User: The target is a GNAT family acetyltransferase from Pseudovibrio, possibly just one domain of it, and the binder is a 69-residue minibinder.

Target: MDIVEFAPEHMEHLLDIWLKASVQAHDFIPSSFWEGMLPAMQDTYLPAARTWVALDNGQPQGFVSLVEDNLAALFVSPDQQGKGIGRLLMSRAKAQSKRLQLTVYKENVSAYGFYLAQGFSVLNEQSDPHTGHPELLMEWVGD

Starting binder: SRFERILEEIRAVDPDDEERLGQLKDELYEAAKEATEEEFRRFFRALRELVYAGDPAAWEFLFRVVFPH

Computed backbone of the complex, before any changes:
């Protein structure tokens, strides 16, 4: 498993990973919603980010994207989850910055637990128990 | 429609108002439960036009939708 900088030849596979992971996580939303966003992902958001790709025998299996100190994206192909790829991608993100921040829904126990295990701490809970979903602002600080 | 109201709110929202942007994203997800494919295409076409025109709130809103945590 190699972690490399994003290159144009990776674009098709990264979009597929993003699409499949997003559809799986949001099964109450039609897949056409996510398909409609593919042009913006390709032309706007991935070019604006710093992205690293996890390759298995030259095939992308996941990626991590940073926008400044924000962990904007961490996606692993659904059929490759649970194999430690997320940890490898996180280790590369930590090498690029002295500090990383993200927000995660409190109800997303799996992601919250993953970030805790990666050494993130909760800075703030941004919850409105009457009208919105509680979110946790999390931060990791390097040595 | 709900999508039209969301678009109008995006045009008026402060791009630094993270709470309001998050609320609009949640409203989009609720509207999505009953939407047709045509309604989605129309909404995202309009939203992409705002992003391509350089609207910073539209950029921030679509960013939150594309990169959910």
């Amino acid at each position: 498993m190699d972690i490399v900088e994003f290159a144009p030849e990776h674009m098709e596979h990264l979009l597929d990973i993003w699409l499949k992971a997003s559809v799986q996580a949001h099964d109450f939303i039609p897949s056409s919603f996510w398909e409609g966003m593919l042009p913006a992902m390709q032309d706007t958001y991935l070019p604006a980010a710093r992205t690293w790709v996890a390759l298995d025998n030259g095939q992308p299996q996941g990626f991590v994207s940073l926008v400044e100190d924000n962990l904007a994206a961490l996606f692993v192909s659904p059929d490759q989850q649970g194999k430690g790829i997320g940890r490898l991608l996180m280790s590369r993100a930590k090498a690029q910055s002295k500090r990383l921040q993200l927000t995660v829904y409190k109800e997303n126990v799996s992601a919250y637990g993953f970030y805790l295990a990666q050494g993130f701490s909760v800075l703030n809970e941004q919850s409105d128990p009457h009208t919105g979903h509680p979110e946790l602002l999390m931060e990791w600080v390097g040595d | 429609s709900r999508f039209e109201r969301i678009l109008e709110e995006i045009r008026a929202v402060d791009p630094d108002d993270e709470e309001r942007l998050g609320q609009l994203k949640d409203e989009l997800y609720e509207a999505a439960k009953e939407a047709t494919e045509e309604e989605f295409r129309r909404f995202f076409r309009a939203l992409r036009e705002l992003v391509y025109a350089g609207d910073p709130a539209a950029w921030e809103f679509l960013f939150r939708v594309v990169f959910p945590h």

Where do they meet?

Reply: The site includes a largely hydrophobic helical surface of the target, with Trp18, Phe33, Met37, Met41 and Tyr45, and strands bearing Ala72 and Thr103 to Tyr105. The binder covers it with helices 2, 3 and 4 and a short tail. All structures and binding outcomes here come from computation, not measurement.

User: Take the starting binder as the template. In its helix 2, Tyr29 rests on the target's Phe28 and Ile29; in helix 4, Val66 touches Trp18, Met41 and Tyr45. Does the Y29F, V66I mutant bind less well?

Reply: No, it is predicted to bind better, and becomes the template. Phe29 meets the target's Ile29, Phe33 and Trp34, while Ile66 adds Met37. Both changes plausibly suit this greasy surface, but their shares cannot be separated.

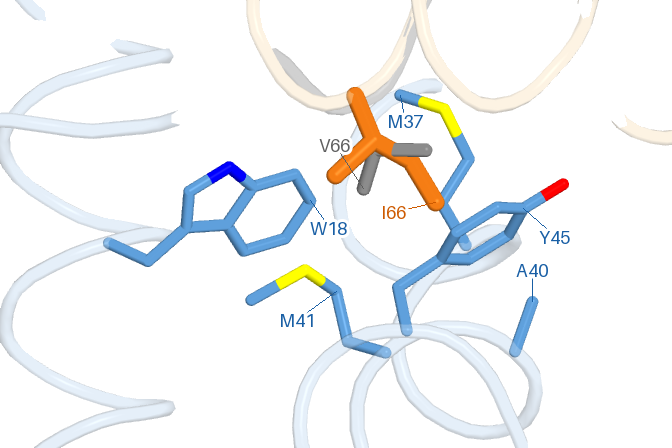
V66I among the target's Trp18, Met37, Met41 and Tyr45, with the old side chain gray, the new one orange and target residues blue. These views use one predicted model apiece and draw its polar contacts as dashes; only those that persist from model to model count as bonds in the text.

User: The binder's Leu62, in helix 4, lies against the target's Met37 and Tyr45. Is L62W a weaker or stronger partner?

Reply: Much weaker, the prediction suggests, so the template stays. No reliable binding arrangement emerges; the indole may be too bulky for this space.

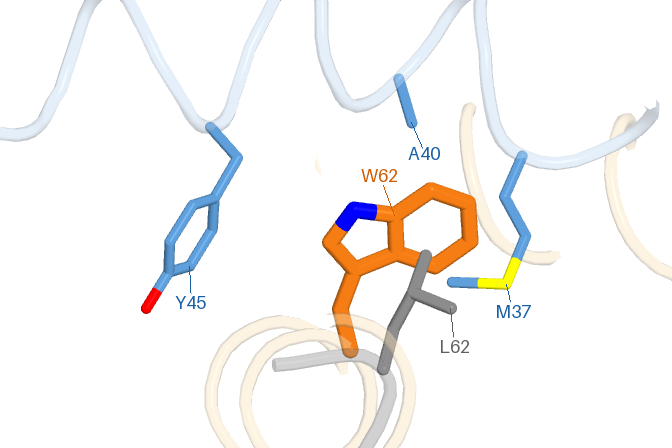
L62W beside the target's Met37, Ala40 and Tyr45.

User: In binder helix 3, Phe44 touches the target's Phe33 and Met37. The tail's His69 touches Thr103 and Val104, with hydrogen bonds that include Tyr115 and the Ala72 backbone. What happens with F44W and H69Y?

Reply: Predicted binding deteriorates sharply, and the pair is dropped. The complex is too uncertain to read contacts from. Either larger ring could crowd its surroundings.

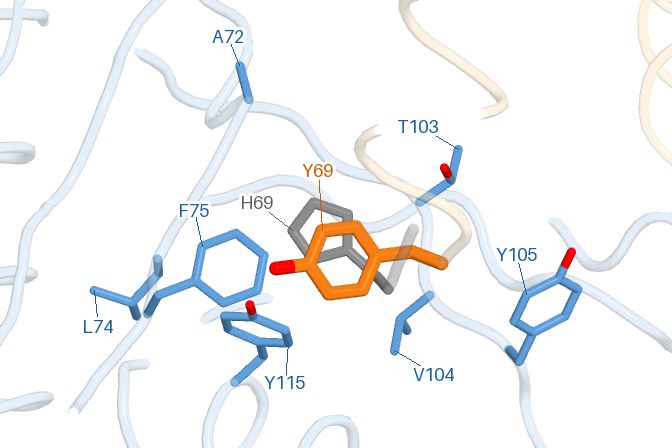
H69Y near the target's Ala72, Thr103, Val104 and Tyr115.

User: Phe63, in binder helix 4, sits on the target's Tyr45 and Ala72. How does F63K fare against the template?

Reply: About equally in the prediction, so it is not adopted. Lys63 keeps only Tyr45, perhaps through its long carbon chain. The binder's Leu62 loses its contacts, but new ones from Val51 to the target's Thr44 and Tyr52 to the Asp43 backbone may compensate.

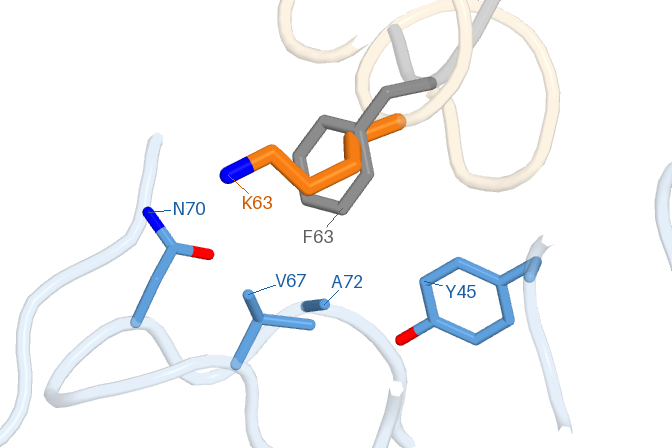
F63K with the target's Tyr45, Val67 and Ala72.

User: Pro68, in the binder's tail, only grazes the target's His26 and Trp34. Does P68S make the binder stick better?

Reply: Yes, it improves predicted binding and joins the template. Ser68 itself just brushes His26 and Tyr105, but the binder's Phe29 now reaches the target's His26, and Phe63 its Val67. Removing proline's backbone constraint may let the binder settle differently.

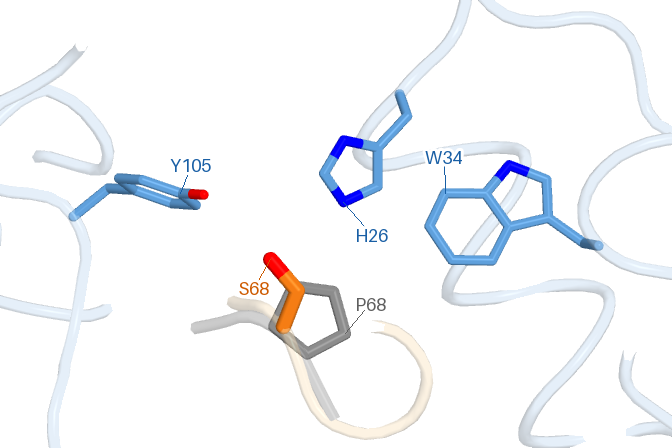
P68S near the target's His26, Trp34 and Tyr105.

User: Leu28, in binder helix 2, touches the target's Phe33. Ile66 nestles among Trp18, Met37, Met41 and Tyr45. Does the L28I, I66S mutant bind less well?

Reply: Yes, far less well by prediction, with no trustworthy placement, and it is discarded. A small polar serine would leave that hydrophobic hollow underfilled, although the altered branching at 28 could also matter.

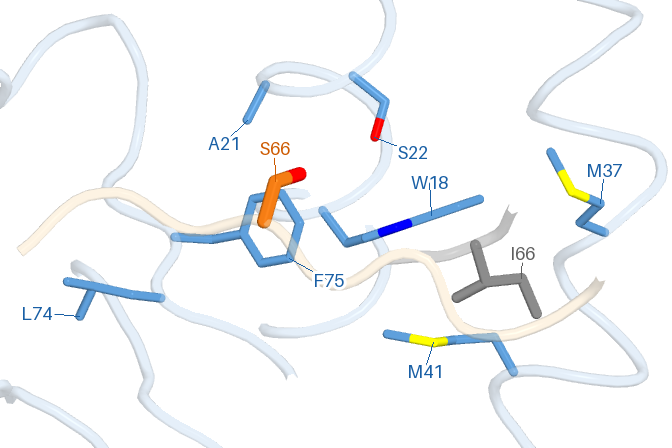
I66S, overlaid on the earlier design's pose, with the target's Trp18, Met37 and Met41.

User: The binder's Ala32, in helix 2, touches the target's Phe33, and Glu37, in helix 3, touches Ser32. Is the A32K, E37D mutant weaker or stronger?

Reply: Much weaker, it appears from the model, which finds no dependable fit. The template stands. A long charged lysine may not fit where alanine meets an aromatic ring, but the shorter acid could contribute.

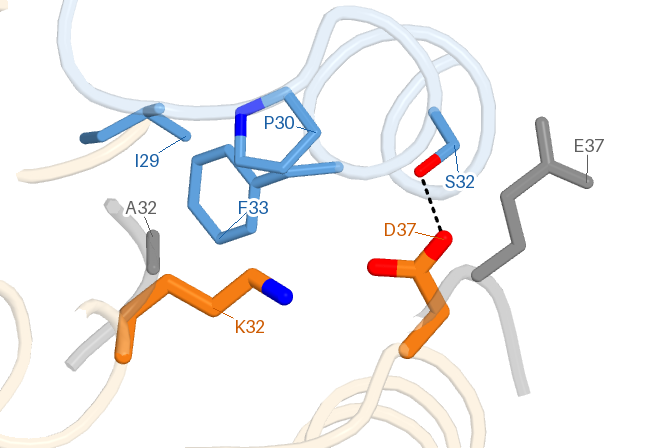
A32K and E37D beside the target's Ile29, Pro30, Ser32 and Phe33.

User: The binder's Phe29 contacts the target's His26, Ile29, Phe33 and Trp34, while Phe63 contacts Tyr45, Val67 and Ala72. What happens with F29S and F63R?

Reply: Computed binding falls steeply, so neither is kept. Ser29 touches only the target's Phe28, and Arg63 only Tyr45, including a backbone hydrogen bond. Both rings' broad hydrophobic packing is gone, which probably explains the fall.

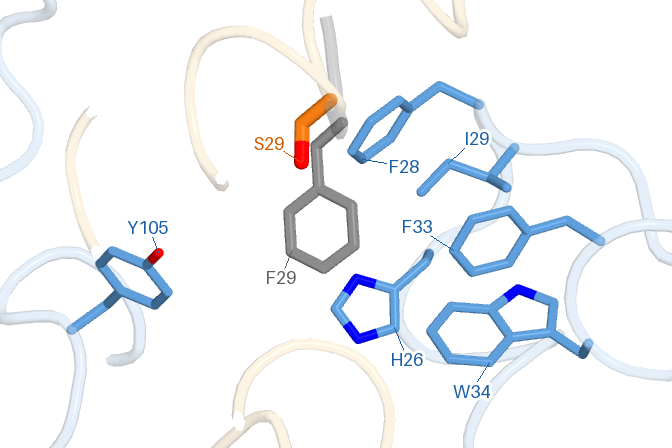
F29S with the target's His26, Phe28, Ile29, Phe33 and Trp34.

User: How does F63L alone fare, replacing the binder ring that spans the target's Tyr45, Val67 and Ala72?

Reply: It is predicted to fare worse, and Phe63 stays. Leu63 reaches only Tyr45, and the binder's Asp26 loses its hydrogen bond to the target's Tyr105. Shorter reach may matter, but it is an incomplete explanation: lysine also kept only Tyr45 and was tolerated in an earlier template.

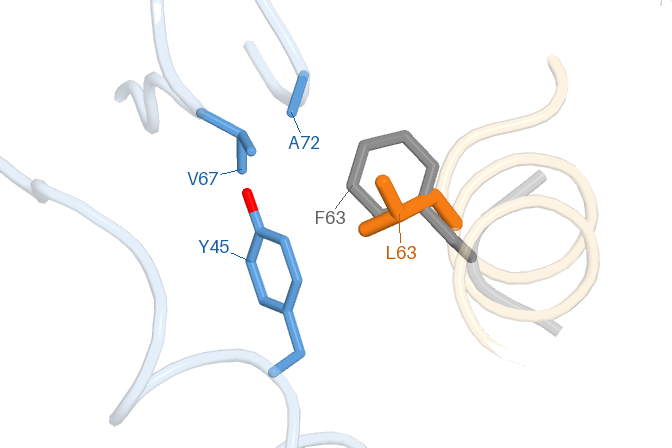
F63L beside the target's Tyr45, Val67 and Ala72.

User: Arg48, in binder helix 3, leans on the target's Pro39. Does R48Y make the binder stick better?

Reply: No, predicted binding stays roughly where it was, and the template is unchanged. Tyr48 touches the target's Ala40 and hydrogen-bonds to the Gly36 backbone, apparently an even trade.

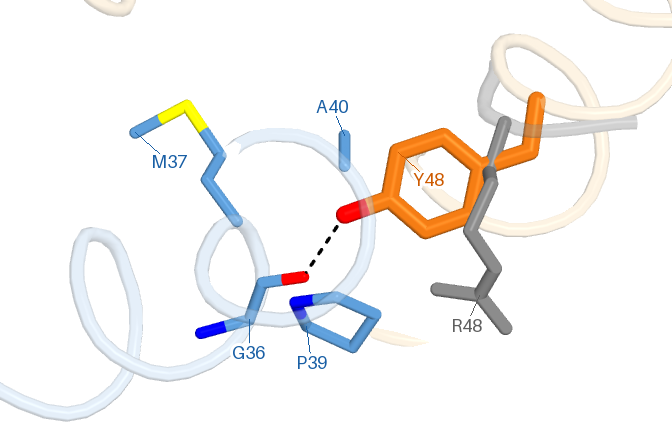
R48Y near the target's Gly36, Pro39 and Ala40.

User: Trp59, in binder helix 4, packs against the target's Tyr45. His69 touches Phe75 and pairs backbones with Tyr105. Does the W59Y, H69Q mutant bind less well?

Reply: No, it is predicted to bind far better, and becomes the template. Tyr59 keeps the target's Tyr45 and adds Thr44. Gln69 retains the backbone pairing, lies against Val104 and Tyr115, and hydrogen-bonds to Tyr115 and the Thr103 backbone. A flexible amide may suit these polar partners, though neither change is tested alone.

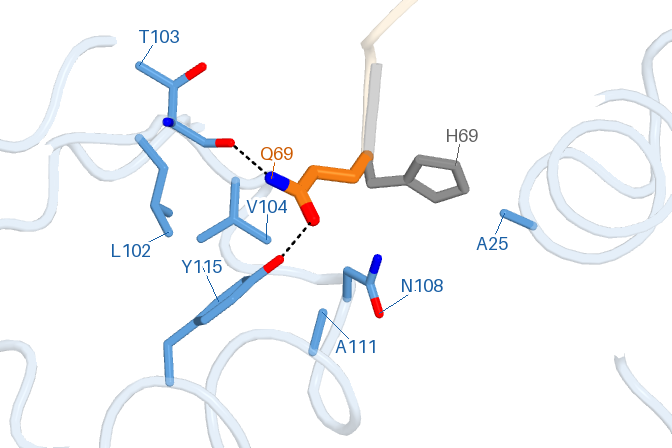
H69Q among the target's Thr103, Val104 and Tyr115.

User: In this template the binder's Arg48 still touches the target's Pro39. Is R48Y a weaker or stronger partner here?

Reply: Apparently neither, by prediction, so arginine remains. Tyr48 meets the target's Ala40 and hydrogen-bonds to Thr44, while the binder's Tyr52 loses its hold on Asp43. Gains and losses may cancel.

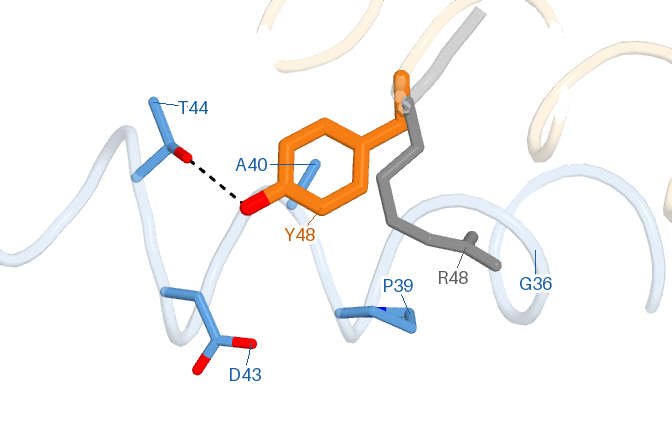
R48Y with the target's Pro39, Ala40, Asp43 and Thr44.

User: The binder's Phe44 covers the target's Phe33, Gly36 and Met37. What happens with F44K?

Reply: Modelled binding deteriorates greatly, and the change is rejected. Lys44 still touches Phe33 and Met37 and hydrogen-bonds to the Ser32 backbone, but a charged chain is probably a poor substitute for a flat ring on this nonpolar patch.

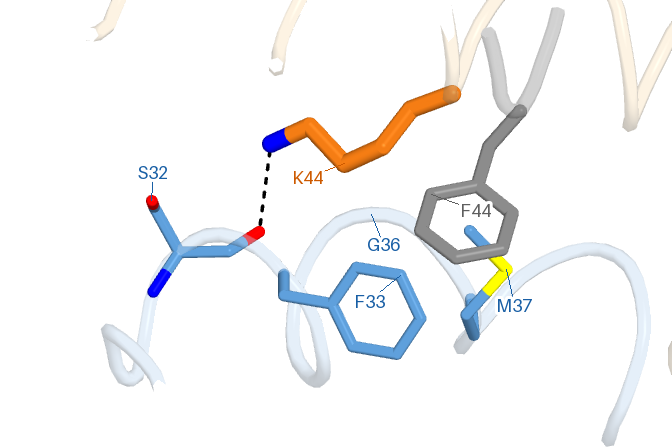
F44K against the target's Ser32, Phe33, Gly36 and Met37.

User: The binder's Ser68 makes only glancing contact with the target's His26 and Tyr105. How does S68W fare?

Reply: About equally in the model, so serine stays. Trp68 fills a pocket lined by the target's Ala21, Ser22, Ala25, His26, Trp34 and Phe75, hydrogen-bonding to Ser22. However, the binder's Val65, Phe67 and Gln69 give up contacts with Phe33, Met41 and Thr103 respectively. Filling the pocket may come at the neighbours' expense.

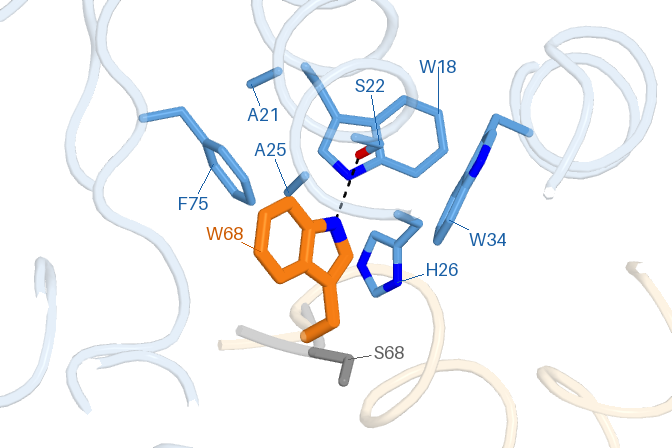
S68W among the target's Ala21, Ser22, His26, Trp34 and Phe75.

User: The binder's Ile66 touches the target's Trp18, Met37, Met41 and Tyr45, and Gln69 hydrogen-bonds to Thr103, Tyr105 and Tyr115. Do I66V and Q69H together make it stick better?

Reply: No, they make predicted binding far worse and are not kept. Val66 has the same partners, while His69 hydrogen-bonds to the target's Ala72 backbone in place of Thr103. Such small differences hardly explain the drop; looser packing at 66 or a poorer fit at 69 are both possible.

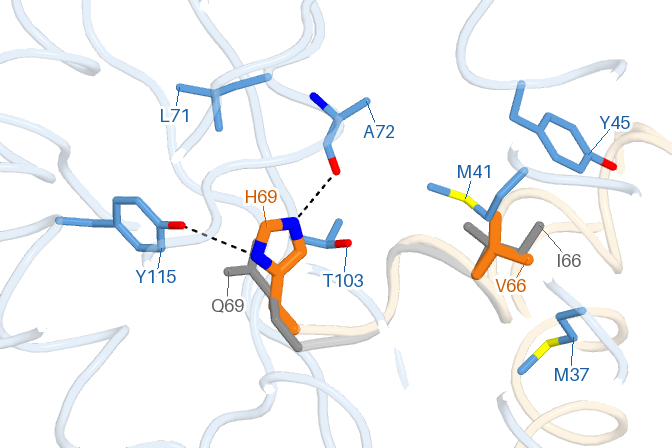
Q69H and I66V with the target's Met37, Met41, Tyr45, Ala72, Thr103 and Tyr115.

User: The binder's Glu37 rests on the target's Ser32, and Ile66 sits between Trp18, Met37, Met41 and Tyr45. Does the E37D, I66L mutant bind less well?

Reply: Yes, less well according to the prediction, so the template holds. Asp37 hydrogen-bonds to Ser32 and Leu66 keeps the same neighbours, but the binder's Arg48 and Tyr52 stop packing against the target's Pro39 and Asp43. Either change might shift helix 3.

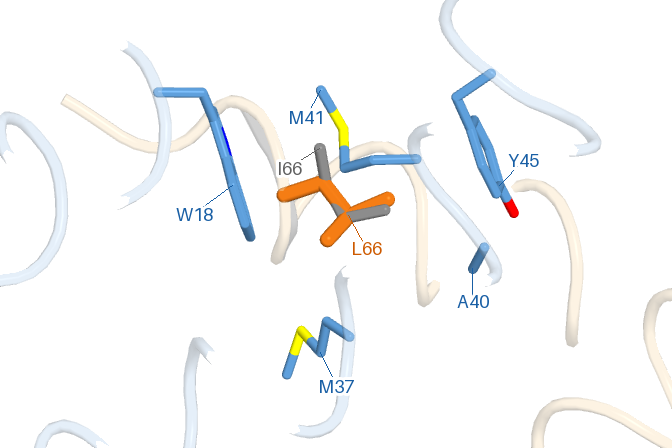
I66L among the target's Trp18, Met37, Met41 and Tyr45.

User: Asp26, in binder helix 2, hydrogen-bonds to the target's Tyr105 and the His133 backbone. Phe63 spans Tyr45, Val67 and Ala72. Is the D26L, F63T mutant weaker or stronger?

Reply: Far weaker, the model indicates, and it is set aside. Leu26 cannot make those side-chain hydrogen bonds and merely skims the target's Thr131, while Thr63 contacts only Tyr45. Both losses could contribute.

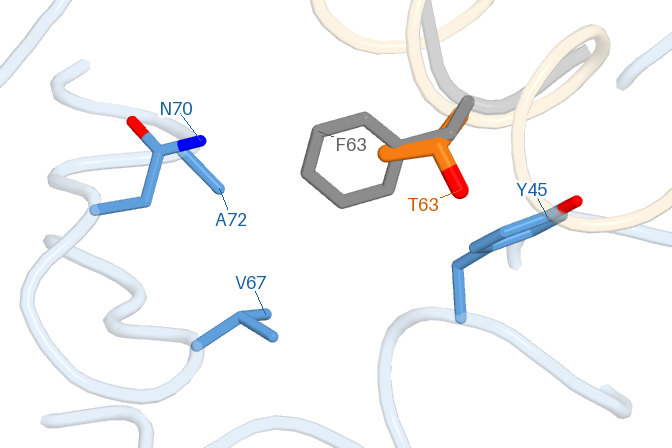
F63T near the target's Tyr45, Val67 and Ala72.

User: The binder's Leu62 touches the target's Met37 and Tyr45, next to Phe63 on Tyr45, Val67 and Ala72. What happens with L62M and F63S?

Reply: Predicted binding deteriorates, and neither change is carried forward. Met62 trades the target's Met37 for Ala40, and Ser63 retains only Tyr45. Thinner hydrophobic coverage is a likely cause.

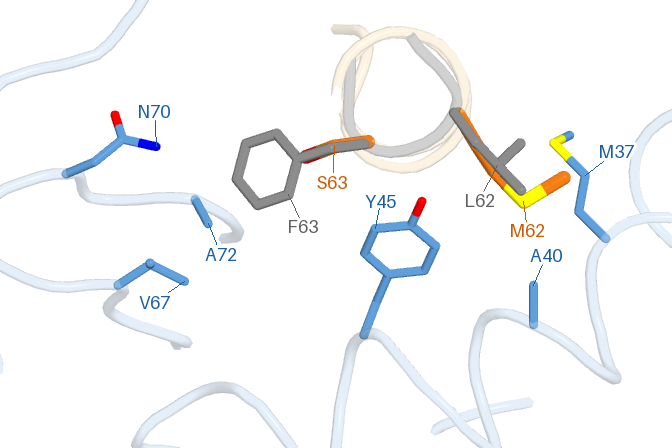
L62M and F63S with the target's Met37, Ala40, Tyr45, Val67 and Ala72.

User: Which design is best overall?

Reply: The template carrying Y29F, W59Y, V66I, P68S and H69Q. It is predicted to bind far better than the starting binder, with a confidently modelled interface.

Final binder: SRFERILEEIRAVDPDDEERLGQLKDELFEAAKEATEEEFRRFFRALRELVYAGDPAAYEFLFRVIFSQ

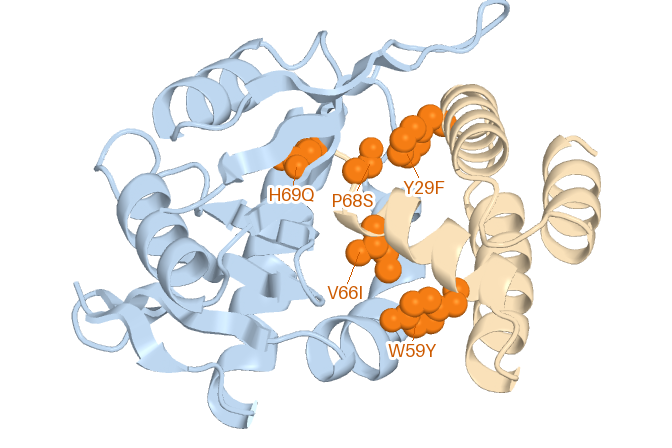
The whole final complex, with the target pale blue, the binder pale orange and side chains that differ from the start as orange spheres.

User: What does this target want from a binder?

Reply: The predictions favor closely fitted hydrophobic side chains with polar anchors alongside. The binder's Phe29 and Phe44 cover the patch around the target's Phe33, helped by Leu28 and a small Ala32. On helix 4, Tyr59, Leu62, Phe63, Ile66 and Phe67 surround the target's Tyr45, with Ile66 also reaching Trp18 and both Met37 and Met41.

For polar contacts, they favor the binder's Gln69 at the target's Thr103 to Tyr105 strand and Tyr115, and Asp26 at Tyr105 and His133. Evidence for positions 26, 28, 29, 32, 59, 66 and 69 comes only from paired changes. Binder position 48 accepts arginine or tyrosine, and 68 accepts serine or tryptophan, with serine preferred to proline.

They argue against tryptophan at binder position 62, lysine at 44 and leucine at 63, and, less certainly, against serine at 29 or 66. Extra contacts from one side chain seem to offer little when its neighbours lose theirs.